The binder covers a surface of thioredoxin-dependent peroxiredoxin where loops and the start of a cysteine-bearing helix lie beside strands carrying aromatic and basic side chains.

Target sequence: MSLSIGQTAPDFTSKDQDGNPVTLSDYRGKKVVLYFYPKDSTPGCTAQACNLRDNHEALTEAGYVILGISPDSEKRHQNFINKNELPFTLISDEDKSVHELYGTWQLKKFMGREYMGTVRTTFIIDENGVIENIIEKVKTKEHTAQIL

Starting minibinder, 73 residues: ENFINFSKEEWFAILEKLVKFLESGNASKKDKKFLRRLFKKMKKQIEKEQENKDDEEMDDMIEFISYLIKKVQ

A model of the two together, with the target as the first chain:
Amino acid sequence: MSLSIGQTAPDFTSKDQDGNPVTLSDYRGKKVVLYFYPKDSTPGCTAQACNLRDNHEALTEAGYVILGISPDSEKRHQNFINKNELPFTLISDEDKSVHELYGTWQLKKFMGREYMGTVRTTFIIDENGVIENIIEKVKTKEHTAQIL
Amino acid sequence: ENFINFSKEEWFAILEKLVKFLESGNASKKDKKFLRRLFKKMKKQIEKEQENKDDEEMDDMIEFISYLIKKVQ
């Protein structure tokens, strides 16, 4: 079941890269960029994170808070943040519970073979916790332009 | 094995051959060990070649190879 624009974004509590709890509903009053990506440190995921990093001031000025989420461990997130100097929070969803809430853990195909993985998807959530936009065809090096 | 400057088509062709070998049921424990090491080398080389590029298909290949490395354990 996929989520729709105009729907309340499913609430969750998970852990950031430092083991601190992150609850989506604590961000009421701010716009949230919740972006799902497959794996830390791959070229595409690095390009996406670095694009958001390089435009972080503009995104913050537009009222956005950025939350990235992947199945990677908290430690892998720490390494990814430190290596690329990322100025935003990465959520560790090792059990895929948040992926399942958002419908981003799906059967993927490559070369005619099937495997389960993260479908790269960005949810734009307004100040009231309502999904304002869903970006399914992510341009990693131009991702901010798809948001603003 | 030397993977320097392989085209996208060459990467697909090689990967298809290796996957077919795994699917054949003919790969011994020793073969699977070799394949896991080979997949790690392929992944590393593709990641290096894709640095600063925005090619969704090659990113998908890296993700698929990562899946294969886990599967062959």
């Amino acid at each position: 079941m996929s989520l729709s624009i105009g729907q309340t974004a499913p609430d969750f509590t998970s852990k950031d890269q430092d083991g601190n709890p992150v609850t989506l509903s604590d961000y009421r009053g701010k716009k949230v960029v919740l972006y799902f990506y497959p794996k830390d440190s791959t070229p595409g995921c690095t390009a996406q994170a670095c694009n958001l990093r390089d435009n972080h001031e503009a995104l913050t000025e537009a009222g956005y808070v950025i939350l990235g989420i992947s199945p990677d461990s908290e430690k892998r997130h720490q390494n990814f943040i430190n290596k690329n100097e990322l100025p935003f929070t990465l959520i560790s969803d090792e059990d895929k519970s948040v992926h399942e809430l958002y419908g981003t853990w799906q059967l993927k195909k490559f070369m005619g073979r099937e495997y389960m993985g993260t479908v790269r998807t960005t949810f734009i959530i307004d100040e009231n916790g309502v999904i304002e936009n869903i970006i399914e065809k992510v341009k990693t090096k131009e991702h901010t332009a798809q948001i603003l | 094995e030397n993977f320097i400057n392989f085209s996208k088509e060459e990467w697909f062709a090689i990967l298809e051959k290796l996957v077919k070998f795994l699917e054949s049921g003919n790969a011994s424990k020793k073969d699977k060990k070799f394949l896991r090491r080979l997949f790690k080398k392929m992944k590393k080389q593709i990641e290096k070649e894709q640095e600063n590029k925005d090619d969704e298909e090659m990113d998908d290949m890296i993700e698929f190879i990562s899946y294969l490395i886990k599967k062959v354990q």

All structures and outcomes here are computed predictions, not measurements.

At the start, binder helix 1 lies against target Phe110, Met111 and Arg113. Helix 2 reaches target Pro43, and the following loop meets target Thr140 and Lys141. Helix 3 spans target Pro38, Gly44, Lys108, Phe110, Arg113 and Tyr115. Each design modifies the running best, initially the starting sequence, and only improvements are carried forward. Residues belong to the binder unless marked as the target's.

## Design 1

Problem: True or false: relative to the running best, E57I would favor binding.

Solution: False; predicted binding is essentially unaffected. Glu57 in helix 3 only grazes target Phe110, as does isoleucine, so the added hydrophobic surface probably goes unused.

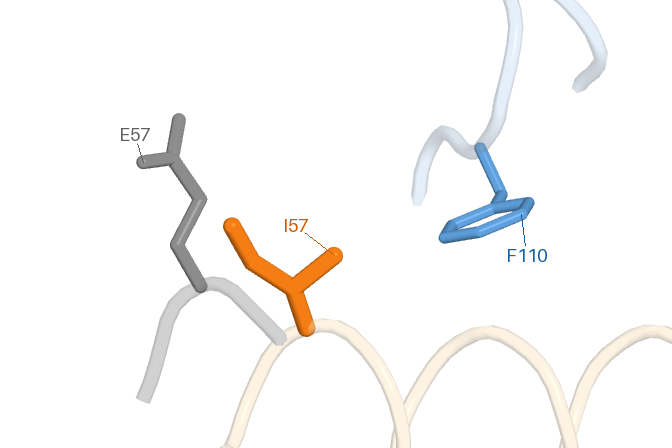
E57I beside target Phe110, with the old side chain gray, the new one orange and the target blue. These views use one predicted model apiece and draw its polar contacts as dashes; some don't hold up in repeat predictions, and the text doesn't count them.

## Design 2

Problem: Explain briefly how V19A/S66E changes binding.

Solution: It erodes predicted binding. Val19 in helix 1 rests against target Arg113, which the shorter alanine hardly reaches. In helix 3, Glu66 meets target Lys39, where serine had no lasting contact. Lost packing may outweigh that gain, but neither substitution is tested alone.

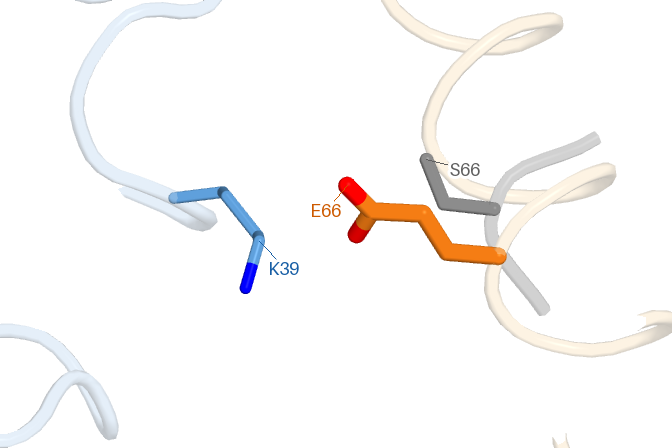
S66E with target Lys39.

## Design 3

Problem: Is there any binding benefit from E16I?

Solution: None; it is a predicted liability. Isoleucine keeps the helix 1 contact with target Met111 but cannot reproduce Glu16's salt bridge to target Arg113. New salt bridges, from Asp59 to target Arg120 and Asp60 to target Lys108, apparently fail to compensate.

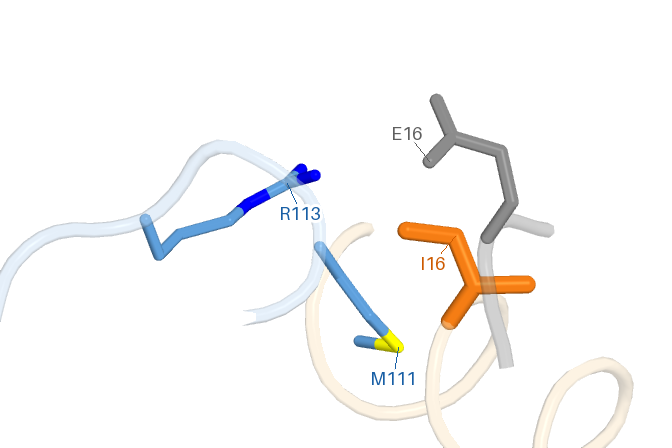
E16I with target Met111 and Arg113.

## Design 4

Problem: Up, down or flat: where does binding go after F12Y/D59F?

Solution: Flat, by prediction. Tyr12 in helix 1 covers target Phe110 and Met111 as phenylalanine did. In helix 3, Phe59 exchanges aspartate's hydrogen bond to the target Gly44 backbone for packing against target Pro43 and Gly44, possibly an even trade.

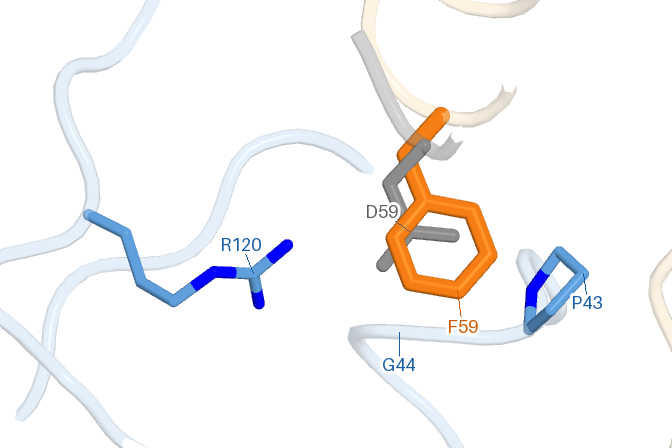
D59F with target Pro43, Gly44 and Arg120.

## Design 5

Problem: True or false: E63M would favor binding.

Solution: False; modelled binding stays about level. Glu63 in helix 3 forms a salt bridge with target Lys108 and a hydrogen bond with target Tyr115. Methionine loses these, keeps target Pro38 and reaches target Lys39 and Thr42, while Lys70 approaches the like-charged target Lys39. The new packing may offset the polar losses.

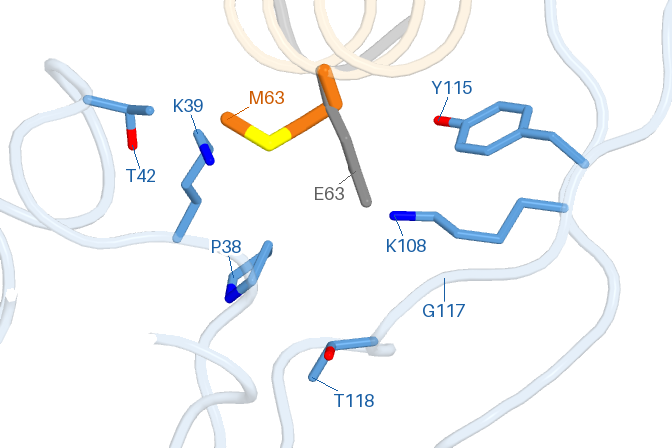
E63M with target Pro38, Lys39, Thr42, Lys108 and Tyr115.

## Design 6

Problem: How does L15R/E63R change binding?

Solution: It sharply erodes predicted binding, and no reliable pose emerges. Leu15 in helix 1 had rested on target Met111, and Glu63 had paired with target Lys108. Arginines plausibly disturb a hydrophobic contact and bring positive charge to an already basic surface.

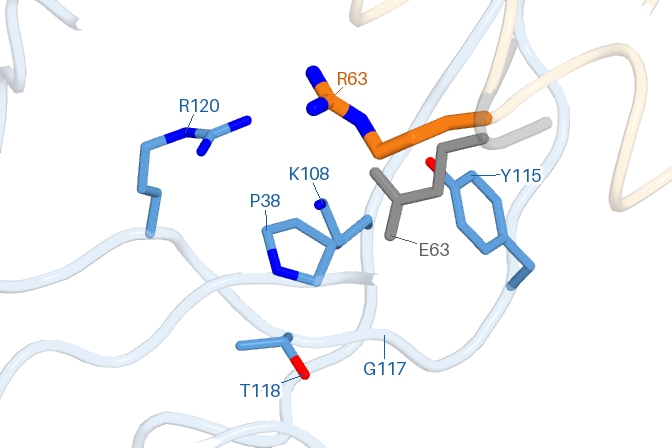
E63R, laid onto the earlier pose, with target Pro38, Lys108, Tyr115 and Arg120.

## Design 7

Problem: Does F12Y/E56M bring any binding benefit?

Solution: Neither benefit nor harm is predicted. Tyr12 again preserves the contacts with target Phe110 and Met111. Glu56 in helix 3 only brushed target Val138, whereas methionine lies against target Arg120 and Thr140, and Asp59 gains a salt bridge to that arginine. Extra contacts need not improve a design.

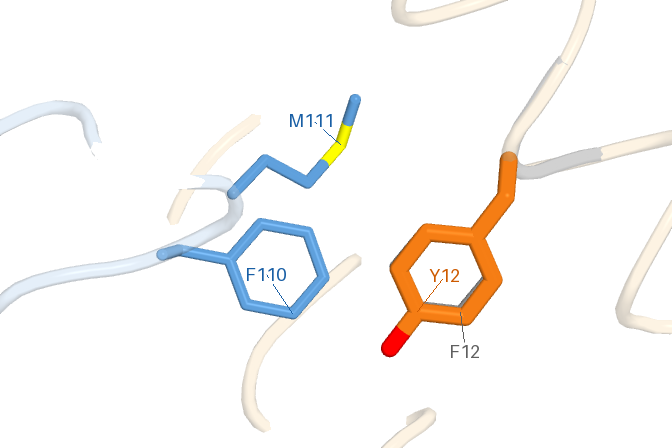
F12Y with target Phe110 and Met111, the old binder laid onto the new pose.

## Design 8

Problem: Is binding up, down or flat after Q50K?

Solution: Flat, as modelled. Gln50 in helix 2 touches target Pro43, while lysine finds no steady partner. Other contacts may compensate: Glu47 meets target Ser41 and pairs with target Arg76, and Asp59 hydrogen-bonds to target Thr42.

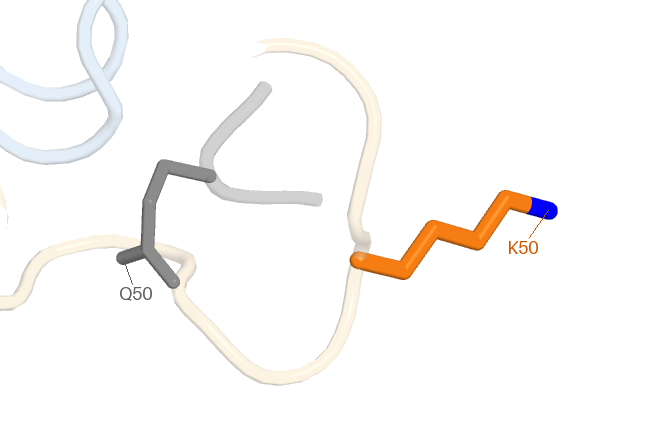
Q50K, the old binder laid onto the new pose, with no target residue near enough to draw.

## Design 9

Problem: True or false: E63I/F64I would favor binding.

Solution: False; it is predicted to disfavor binding, and the binder's placement becomes uncertain. Glu63's polar group disappears along with the Phe64 ring, which lay against target Phe110, Arg113 and Tyr115. Beta-branched isoleucines may cover this patch poorly and suit helix 3 less well.

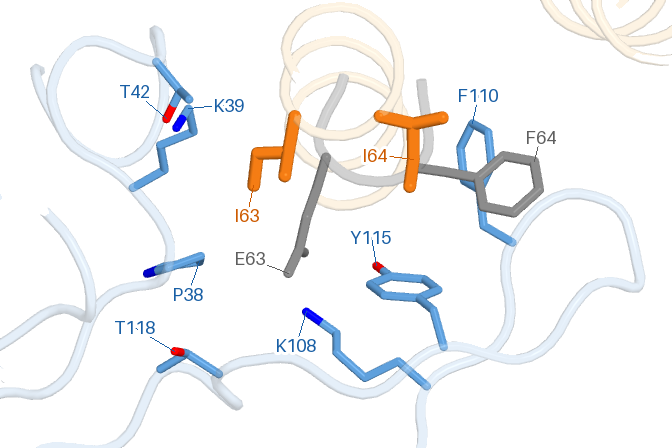
E63I/F64I with target Pro38, Lys108, Phe110 and Tyr115.

## Design 10

Problem: Explain briefly what E63Y/Y67H does to binding.

Solution: It boosts predicted binding, and both substitutions enter the running best. Tyr63 gives up glutamate's salt bridge but fits against target Pro38, Lys108, Tyr115 and Gly117, and hydrogen-bonds to the target Thr118 backbone. His67, a helical turn away, keeps tyrosine's contact with target Tyr115. A ring with a polar tip seems to suit position 63, although the credit belongs to the pair.

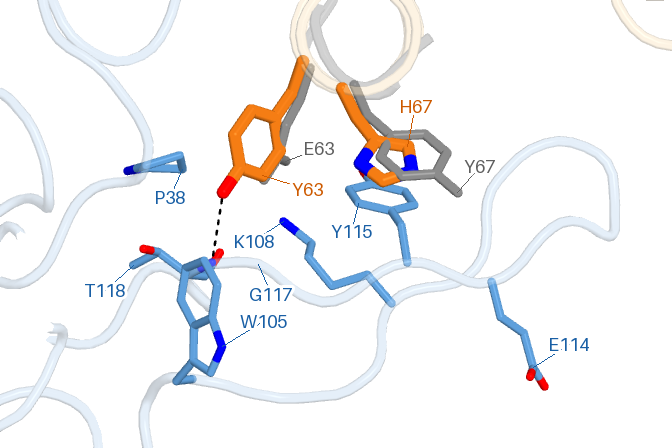
E63Y/Y67H with target Pro38, Lys108, Tyr115, Gly117 and Thr118.

## Design 11

Problem: Any binding benefit from D59E/Y63M?

Solution: No predicted benefit, and no harm. Glu59 keeps aspartate's bonds to target Gly44 and Arg120 and adds a hydrogen bond to target Thr42. Met63 touches only target Pro38 and Lys39, losing tyrosine's hydrogen bond and broader packing. The changes may cancel.

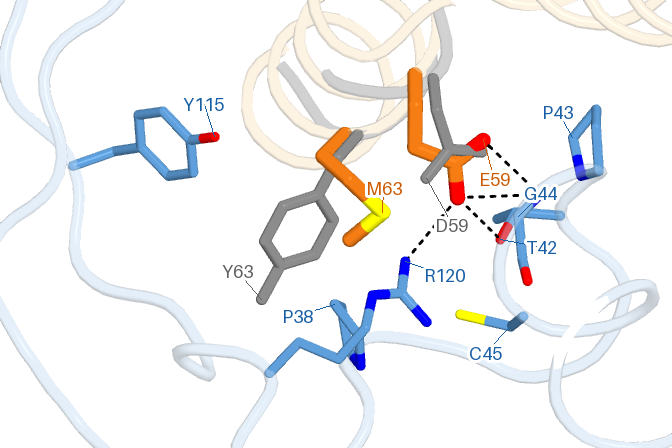
D59E/Y63M with target Pro38, Thr42, Gly44, Tyr115 and Arg120.

## Design 12

Problem: Up, down or flat: binding after E16I/V19L?

Solution: Down, by prediction. Leu19 contacts target Arg113 as valine did, and Ile62 gains target Thr42. Ile16 stays on target Met111 but loses the salt bridge to target Arg113. That loss is the likely cause, since E16I alone is also unfavorable.

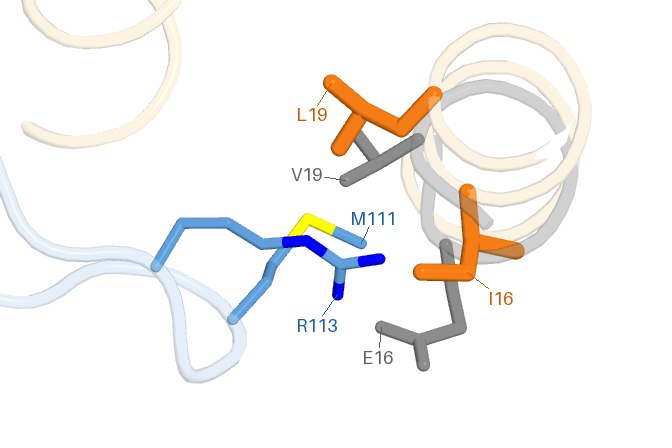
E16I/V19L with target Met111 and Arg113.

## Design 13

Problem: True or false: L15G/V19E would favor binding.

Solution: False; predicted binding falls steeply, with no dependable pose. Leu15 and Val19 had offered nonpolar surface to target Met111 and Arg113, respectively. Glycine removes a side chain and tends to loosen helices, while glutamate adds charge, so this face of helix 1 is probably disrupted.

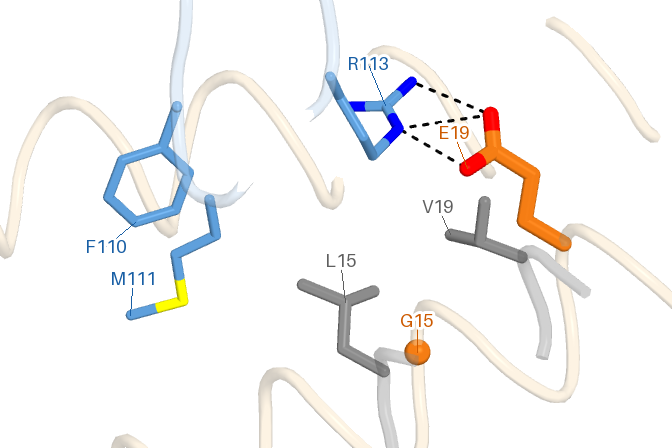
L15G/V19E with target Phe110, Met111 and Arg113.

## Design 14

Problem: Say briefly how F12W/K20W changes binding.

Solution: It greatly erodes modelled binding, leaving the pose unresolved. In helix 1, Phe12 had fitted against target Phe110 and Met111, while Lys20 only skimmed target Arg113. Tryptophan may be too bulky where phenylalanine and tyrosine fit, but position 20 could also be responsible.

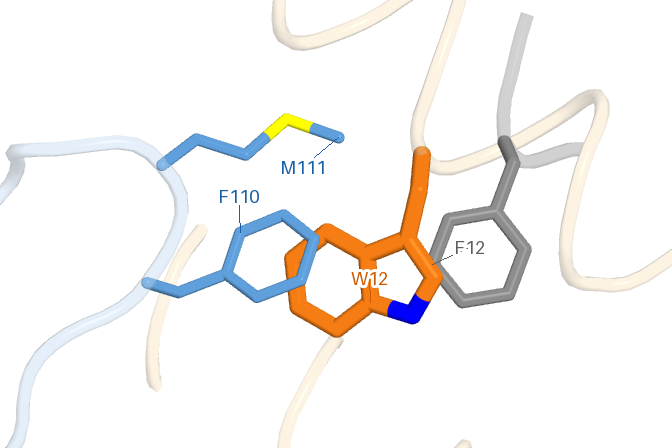
F12W with target Phe110 and Met111.

## Design 15

Problem: Is there a binding benefit from E23N/Y63H?

Solution: None; it is a large predicted liability. Glu23 in helix 1 forms a salt bridge with target Arg113, which neutral asparagine scarcely reaches. His63 touches target Pro38 and Thr42 but lacks tyrosine's backbone hydrogen bond and wider packing. Weakening both helices' contacts together may explain the size of the drop.

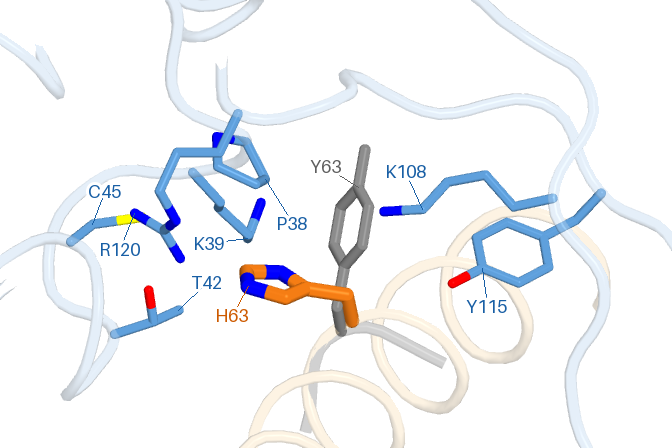
Y63H with target Pro38, Thr42, Lys108 and Tyr115.

## Design 16

Problem: Does binding go up, go down or stay flat after V19L?

Solution: Up, as computed, so Leu19 joins the running best. Valine contacts only target Arg113, whereas the longer leucine also reaches target Met111, probably filling the space better. This further implicates E16I in design 12.

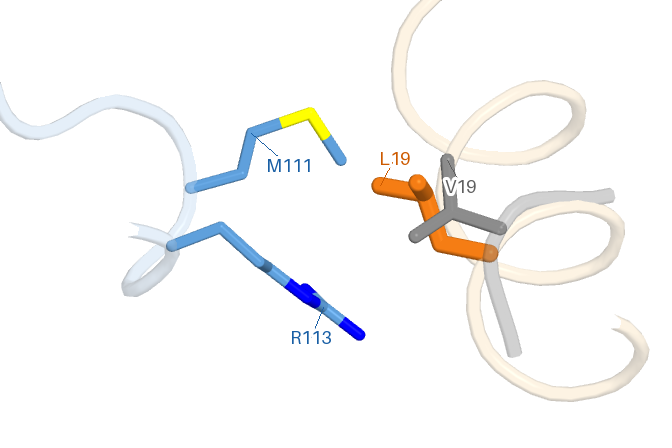
V19L with target Met111 and Arg113.

## Design 17

Problem: True or false: M61Y/F64Y would favor binding.

Solution: False; it is expected to disfavor binding. Both helix 3 positions keep their partners: target Phe110 for Tyr61, and target Phe110, Arg113 and Tyr115 for Tyr64. However, Leu19 loses target Met111 and Tyr63 loses target Lys108, suggesting that the larger, more polar side chains unsettle nearby packing.

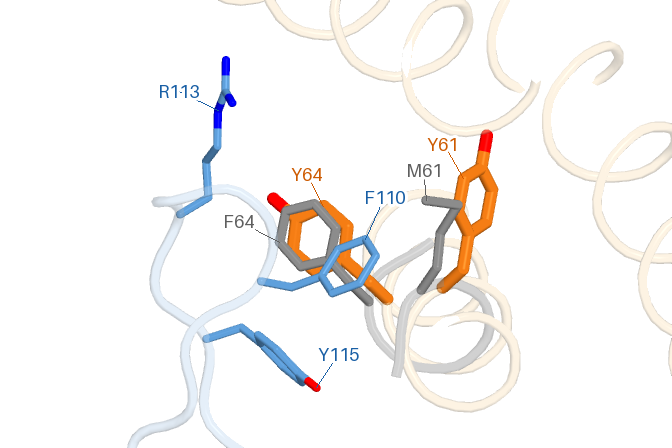
M61Y/F64Y with target Phe110, Arg113 and Tyr115.

## Design 18

Problem: What does N26K do to binding?

Solution: It leaves predicted binding about as it is. Neither asparagine nor lysine at this loop position holds a contact with the target. Lys70 moves near target Lys39, a like charge, without evident cost.

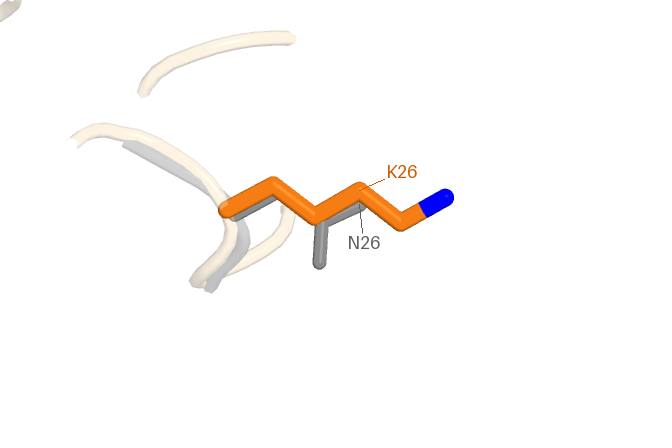
N26K, with no target residue near enough to draw.

## Design 19

Problem: Any binding benefit from E47I/D54L?

Solution: Yes, a predicted benefit, and both substitutions are kept. Glu47 in helix 2 only grazed target Thr42 and Pro43, whereas isoleucine settles against that proline. In the loop, Leu54 retains aspartate's contact with target Lys141. Nonpolar side chains plausibly suit the proline ring and lysine's hydrocarbon stem, though their contributions are not separated.

Elsewhere, the Asn52 backbone loses its hydrogen bond to target Lys141. Tyr63 leaves target Lys108 and Tyr115 for target Thr42 and Cys45, and hydrogen-bonds to target Arg120.

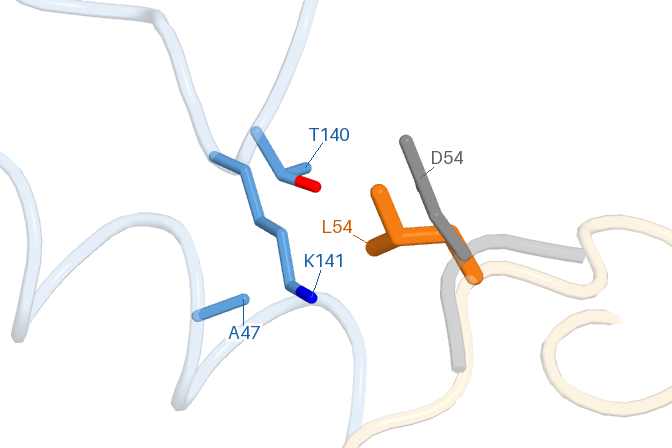
D54L with target Ala47, Thr140 and Lys141.

## What this target wants

The overall best is design 19, which carries V19L/E47I/D54L/E63Y/Y67H. Its predicted binding is far better than the starting design's, and its interface is modelled with confidence.

Final sequence: ENFINFSKEEWFAILEKLLKFLESGNASKKDKKFLRRLFKKMKKQIIKEQENKLDEEMDDMIYFISHLIKKVQ

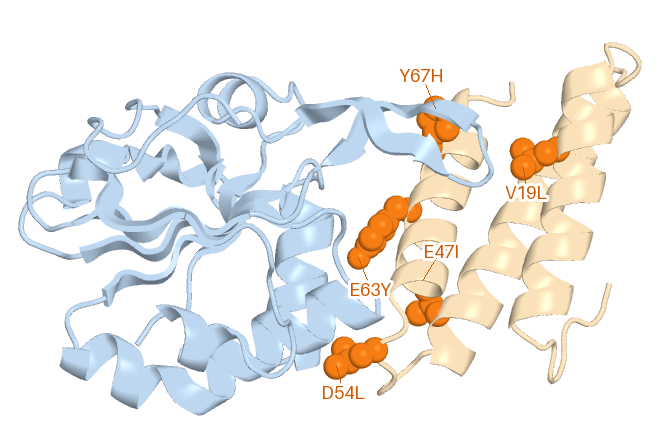
The final complex, with the target pale blue, the binder pale orange and side chains that differ from the start as orange spheres.

The predictions favor hydrophobic coverage of target Phe110 and Met111 by Phe12, Leu15, Leu19, Met61 and Phe64. Leucine does better than valine at position 19, and tyrosine appears tolerated at 12. Beside this patch, they favor acidic Glu16 and Glu23 against target Arg113, with the cleaner evidence for Glu16.

Around target Pro38 to Cys45, the favored design places Tyr63, a nonpolar Ile47 and a hydrogen-bonding Asp59, while His67 meets target Tyr115 and Leu54 meets target Lys141. These gains come from paired substitutions, and positions 59 and 63 accept some alternatives.

The predictions argue against removing the acids near target Arg113. On the evidence of pairs, they also disfavor arginine or glycine at 15, alanine or glutamate at 19, tryptophans at 12 and 20, tyrosine at 61, arginine, isoleucine or histidine at 63, and isoleucine or tyrosine in place of Phe64.